The target is a DUF4258 domain-containing protein from Propionibacteriales, possibly a single domain of a longer chain. Its binding site combines strands rich in nonpolar side chains with neighbouring loops and the edge of a helix.

Target sequence: MGPAIYLGLVIADPSVVAKLHEKHTITLEQVREAIQWPAKARTAEETHPEHGWRVVAIGTAACGDTVLATLLPVPTWAGTAADTWVVLTARWVR

The starting binder was a 122-residue nanobody: QVQLQESGGGLVQAGGSLRLSCAASGNIYSNDAMGWYRQAPGKEREFVAGITVFNITYYADSVKGRFTISRDNAKNTVYLQMNSLKPEDTAVYYCAVILIKSPNPYQKPAYWGQGTQVTVSS

In silico complex, binder last:
């Protein structure tokens, strides 16, 4: 069992937010409901052959449906809060 | 292996501008981060600016509003536009790559350039 992954703050670039809404019918708020602390998301690490290391998280939004998200930790540069993660992509799991 | 080459340093009067460039050679994943650090004589090396996926940027408080980091993904090149320069900005500026390989948010740069001198005269 590797070190625990703590999704303290989940952020997303505006272009990702738009794509999530338009392509996957999911909002950043729903992603946060499912995977951002205090939600109890399940997580795994993986390495994409082109993009590199990332985390996959799965959790349940307030509506009861399951979200799968991929995330990257944000380094703590210049006072960025520890345990901040940026969403790469997310979708509903059926 | 990654090699980094800075350019664009020099002497400039206070209030002036400089643009630093850093070309990276070697394999960098799209999820890895790049940044600029600086070290003035007698001081510890300090973070200046960083850029990660989707061109999300971060700045030290001392440079916010004056410096802009950007990246050309096609050329593996990162830039630092420095405006409204002050004598306190005088330092050797270093380009760096931070490999993202674990959940640890305190990862330090894995690769450094040789540095380029910036001198701001009063």
């Amino acid at each position: 069992m590797g070190p625990a992954i703590y999704l303290g703050l989940v952020i997303a670039d505006p272009s990702v937010v738009a794509k999530l809404h338009e392509k996957h019918t999911i909002t950043l708020e729903q992603v946060r409901e499912a995977i951002q602390w205090p939600a109890k998301a399940r997580t795994a690490e993986e390495t994409h052959p082109e993009h590199g290391w990332r985390v996959v998280a799965i959790g349940t939004a307030a509506c009861g449906d399951t979200v799968l998200a991929t995330l990257l930790p944000v380094p703590t540069w210049a006072g960025t809060a520890a345990d901040t993660w940026v969403v790469l992509t997310a979708r509903w799991v059926r | 292996q990654v090699q980094l080459q800075e350019s664009g340093g020099g002497l400039v009067q206070a209030g002036g501008s400089l643009r630093l460039s850093c070309a990276a050679s070697g394999n960098i994943y799209s999820n890895d981060a790049m940044g600029w650090y600086r070290q003035a004589p007698g001081k510890e090396r300090e973070f200046v600016a960083g850029i990660t996926v989707f061109n999300i940027t971060y700045y030290a408080d001392s440079v916010k509003g004056r410096f802009t980091i950007s990246r050309d993904n096609a050329k593996n090149t990162v830039y630092l536009q420095m405006n409204s320069l002050k004598p306190e900005d005088t330092a050797v500026y270093y380009c760096a790559v931070i490999l993202i390989k674990s959940p640890n948010p305190y990862q330090k740069p894995a690769y450094w350039g040789q540095g380029t001198q910036v001198t701001v005269s009063s």

Residues are numbered sequentially along each chain, not by an antibody scheme. All structures and binding effects here were computed, and none was measured. A script chose the mutations, always in the binder, and each design was built from and compared with the best so far, called the working design.

The first design combined Gly50Met in CDR2 with Lys101Val in CDR3. Gly50 had grazed target Trp77, and Lys101 had grazed target Trp53. The pair was far inferior by the score and gave no reliable pose. Methionine may have needed more room than glycine left, though the two effects could not be separated.

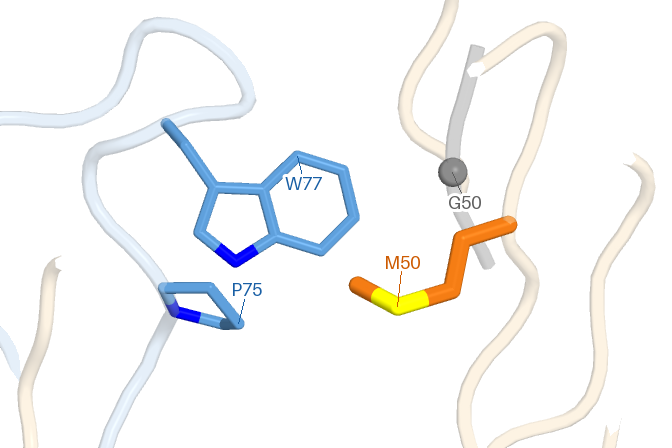
Gly50Met beside Pro75 and Trp77, with the old side chain in gray, the new one in orange and target residues in blue. Throughout, dashed lines are the polar contacts of just the one model drawn; the text follows the consensus of the predictions, so the two can differ.

Next came Asn31Asp in CDR1 and Ile51Val in CDR2. Asn31 had hydrogen-bonded to the backbone of target His51 and Trp53 and lain against Leu72, while Ile51 only brushed Trp77. Predicted binding weakened sharply, and the complex could not be modelled with confidence. Aspartate lacks asparagine's side-chain hydrogen-bond donor and adds a charge, a plausible but untested explanation.

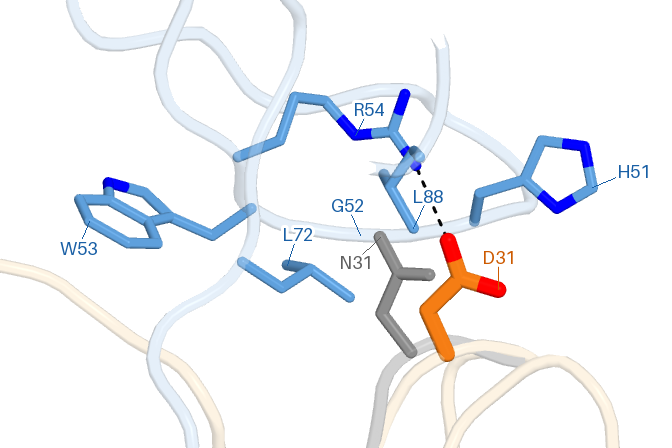
Asn31Asp near target His51, Trp53 and Leu72.

Ile98Leu and Lys101Tyr changed two CDR3 residues, the first resting on target Trp77 and the second skimming Trp53. This design was a poorer predicted binder. Leucine reached target Pro75 as well as Trp77, and tyrosine stayed peripheral. However, binder Asn31 lost its hydrogen bond to Trp53, and binder Pro105 lost its bonds to Thr76, which may have outweighed the added packing.

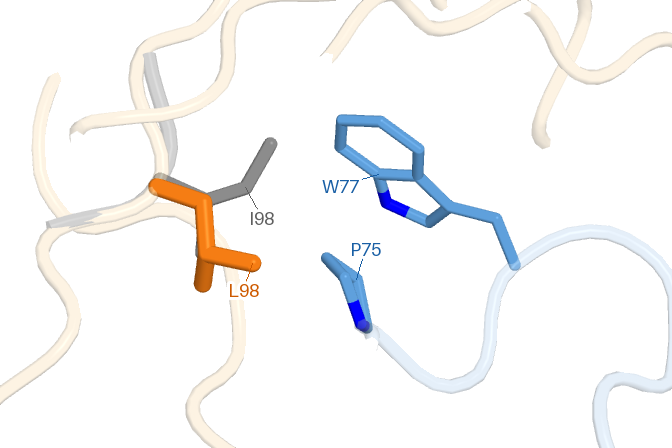
Ile98Leu with target Pro75 and Trp77.

Pro103Ala and Tyr106Glu were also in CDR3, where the proline had nestled against target Ile5, Glu45, Trp53 and Trp85, and the tyrosine against Thr76. The score hardly moved. Alanine retained only Trp85 and glutamate had no lasting partner, suggesting that the lost contacts had contributed little.

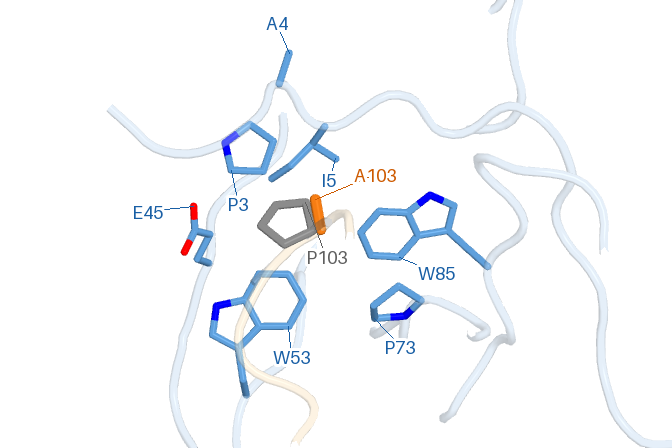
Pro103Ala among target Ile5, Glu45, Trp53 and Trp85.

Another design paired Tyr29Ser in CDR1 with Tyr58Phe in CDR2. Tyr29 had covered target Glu50, His51 and Gly52, and Tyr58 had met Val74, Trp77 and Thr80. The combination was predicted to strengthen binding and became the working design. Serine made no stable contact, and CDR1 loosened its hold on target His51, while phenylalanine kept Val74 and Trp77. Binder Tyr37 gained a hydrogen bond to Trp77, and binder Ala33 and Val53 reached Pro75 and Val86, respectively. The nanobody may have settled more snugly around Trp77, but neither mutation could be credited alone.

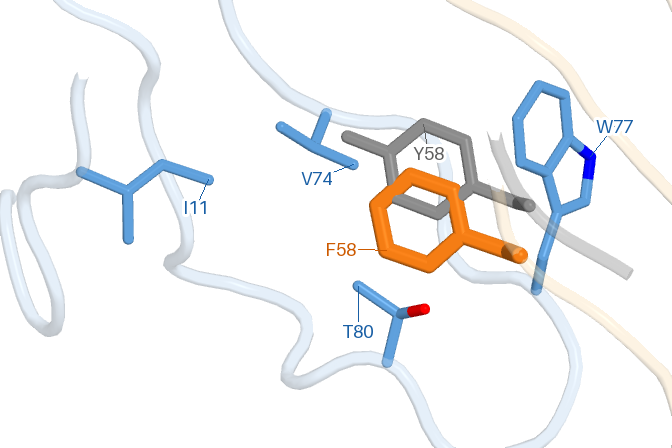
Tyr58Phe near target Val74, Trp77 and Thr80.

Pro103Gly and Tyr106Asn followed, replacing the proline that lay against target Ile5, Glu45, Trp53 and Trp85 and the tyrosine on Thr76. Predicted binding was essentially unchanged, so the working design stayed. Glycine had no consistent partner and asparagine only brushed Thr76, again implying tolerance in this stretch of CDR3.

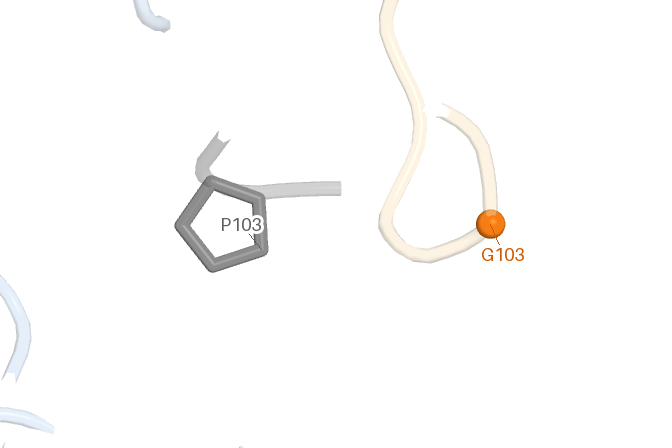
Pro103Gly, with the old binder laid onto the new pose and no target residue close enough to draw.

Tyr106Thr altered the residue on target Thr76 by itself. The design was level by the score and was not kept. Threonine made only glancing contact, so an aromatic ring appeared unnecessary here.

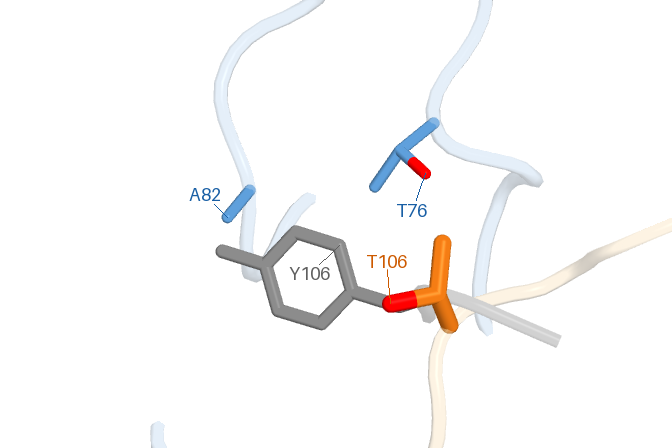
Tyr106Thr near target Thr76 and Ala82.

Gly50Arg placed a long, charged side chain where glycine had just reached target Trp77. The result was a much poorer predicted binder with no dependable pose. Together with the methionine design, this suggested too little space for a large residue.

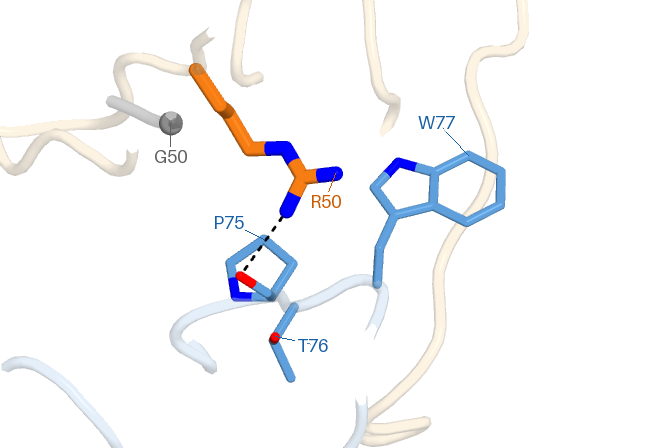
Gly50Arg beside target Pro75, Thr76 and Trp77.

In CDR3, Ile100Glu replaced a side chain seated against target Trp53, Pro73 and Pro75. It was predicted to weaken binding greatly, and no convincing complex emerged. Burying a carboxylate among those nonpolar rings would probably be costly.

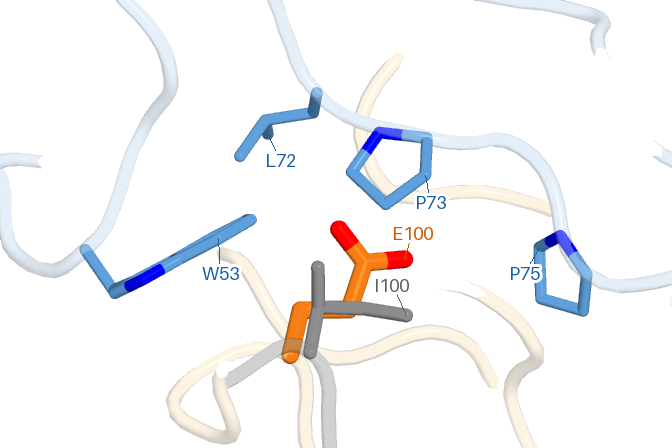
Ile100Glu, laid onto the earlier design's pose, with target Trp53, Leu72, Pro73 and Pro75.

Ile56Met and Phe58Tyr came together in CDR2, where Ile56 had touched target Val86, and Phe58 had touched Val74 and Trp77. This design was a comparable predicted binder and was set aside. Methionine extended to target Ile11 and Asp13, and tyrosine kept the ring's partners, but binder Ala33 and Val53 lost Pro75 and Val86. Gains and losses may have cancelled, and the restored hydroxyl carried no obvious penalty.

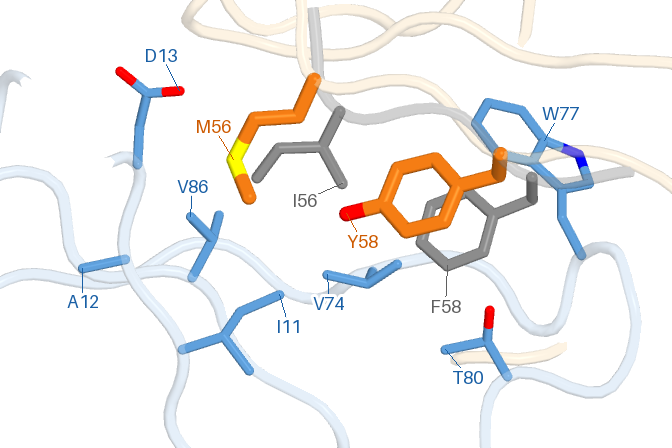
Phe58Tyr and Ile56Met near target Ile11, Asp13, Val74, Trp77 and Val86.

Pro105Thr changed a CDR3 residue that hydrogen-bonded to target Thr76 through its backbone and lay against Thr76 and Ala82. It proved superior by the score and was carried forward. Threonine made no persistent contact, so the contacts did not explain the gain. Removing proline's backbone constraint may have let the loop relax.

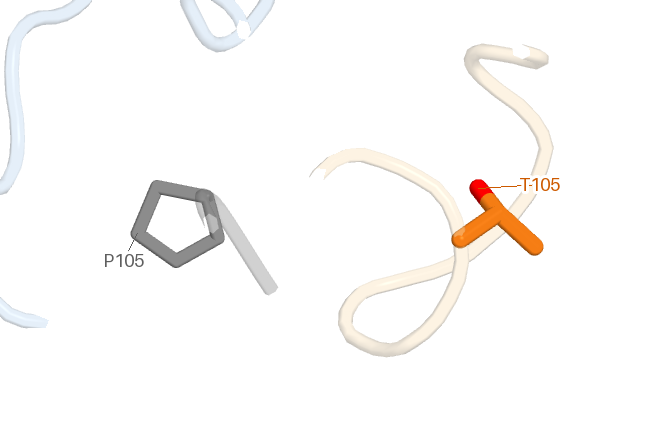
Pro105Thr, with the old binder laid onto the new pose and no target residue near enough to show.

Ile56Met then appeared alone, replacing the isoleucine on target Val86. It made no real difference to predicted binding and was not adopted. Methionine kept Val86 and added Ile11, so either hydrophobic side chain seemed adequate.

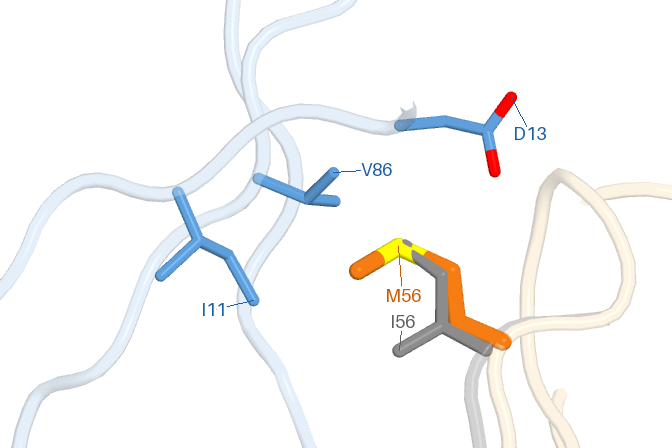
Ile56Met with target Ile11, Asp13 and Val86.

Phe58Tyr was next paired with Gln107Glu in CDR3. Phe58 had rested on target Val74, Trp77 and Thr80, while Gln107 skimmed Thr76. By the score, this design was markedly inferior. Tyrosine lost Thr80, glutamate found no regular partner, and binder Val53 and Phe54 both left target Val86. Since tyrosine had been tolerated earlier, the new charge was the likelier cause, although it was never tested alone.

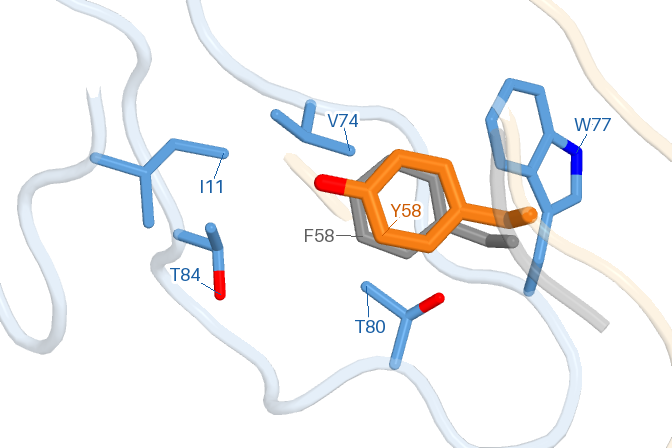
Phe58Tyr beside target Val74, Trp77 and Thr80.

Ile100Arg put a positive charge in place of the isoleucine against target Trp53, Pro73 and Pro75. Predicted binding fell steeply, leaving no trustworthy pose. With both charges disfavored, this patch appeared to need a nonpolar partner.

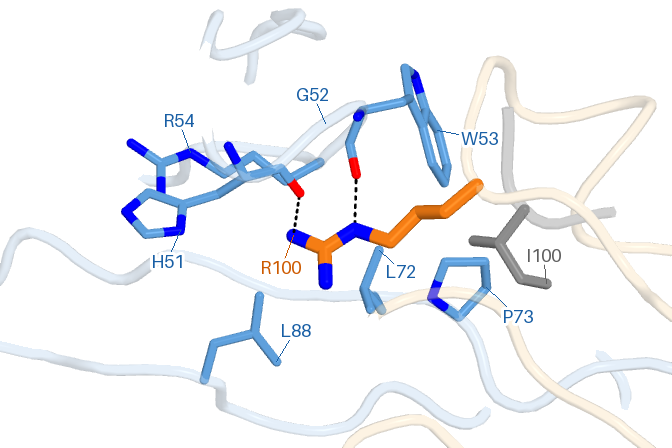
Ile100Arg near target Trp53, Leu72 and Pro73.

Thr52Ile in CDR2 was combined with Pro103Gly. Thr52 had grazed target Pro75 and Trp77, and Pro103 now lay against Glu45 and Trp53. The pair gave a better predicted binder and became the working design. Isoleucine bridged target Trp77 and Val86, while binder Val53, Phe54 and Ile56 gave up Val86 and glycine made no lasting contact. Replacing a hydroxyl with hydrocarbon between two nonpolar residues plausibly helped, but no design isolated that mutation.

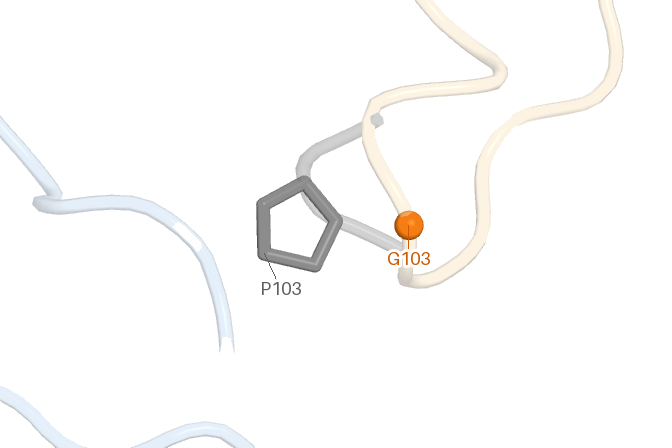
Pro103Gly, shown by laying the old binder onto the new pose, with no target residue in drawing range.

Ala33Asp changed a small CDR1 residue tucked against target Pro75 and Trp77. It was predicted to weaken binding severely and yielded no credible pose. Aspartate was probably too large or too polar for that space.

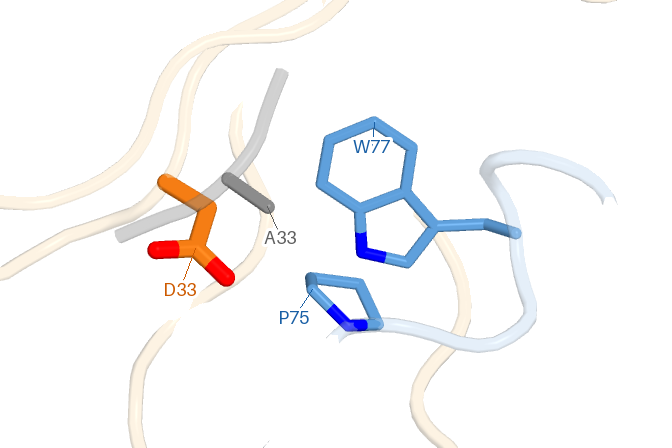
Ala33Asp beside target Pro75 and Trp77.

The best design overall carried Tyr29Ser, Thr52Ile, Tyr58Phe, Pro103Gly and Pro105Thr. It was far superior to the start by the score, and its interface was predicted with confidence.

Its sequence was: QVQLQESGGGLVQAGGSLRLSCAASGNISSNDAMGWYRQAPGKEREFVAGIIVFNITFYADSVKGRFTISRDNAKNTVYLQMNSLKPEDTAVYYCAVILIKSGNTYQKPAYWGQGTQVTVSS

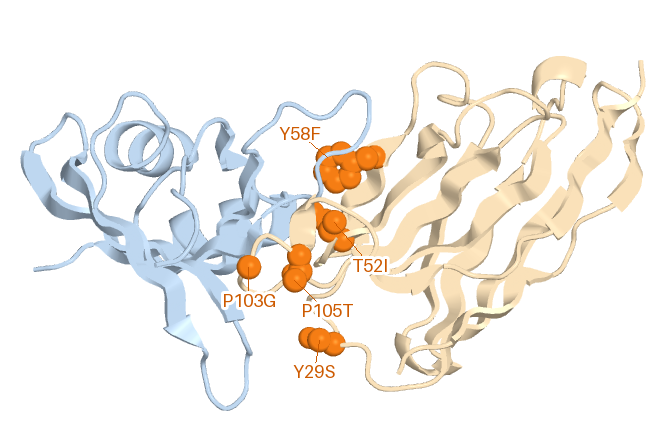
The whole final complex, with the target in pale blue, the binder in pale orange and side chains that differ from the start as orange spheres.

For this target, the predictions favor a largely nonpolar enclosure around Trp77. In the best design, binder Ala33, Phe47, Ile52, Phe58 and Ile98 formed it, and Tyr37 added a hydrogen bond. The binder appears to need small residues at 33 and 50, and is well served by a branched hydrocarbon at 52 and an aromatic ring at 58. A second patch, target Trp53, Leu72 and Pro73, favors a hydrophobic residue such as binder Ile100. Nearby, binder Asn31 bonded to the backbone of target His51, and binder Phe54 covered target Val16 and Leu88, though neither was tested alone.

Binder positions 56, 103 and 106 look permissive, and the predictions prefer threonine to proline at 105 despite the lost contacts. They argue against bulk at 50, aspartate at 33 and either charge at 100, and more tentatively against acidic residues at 31 and 107.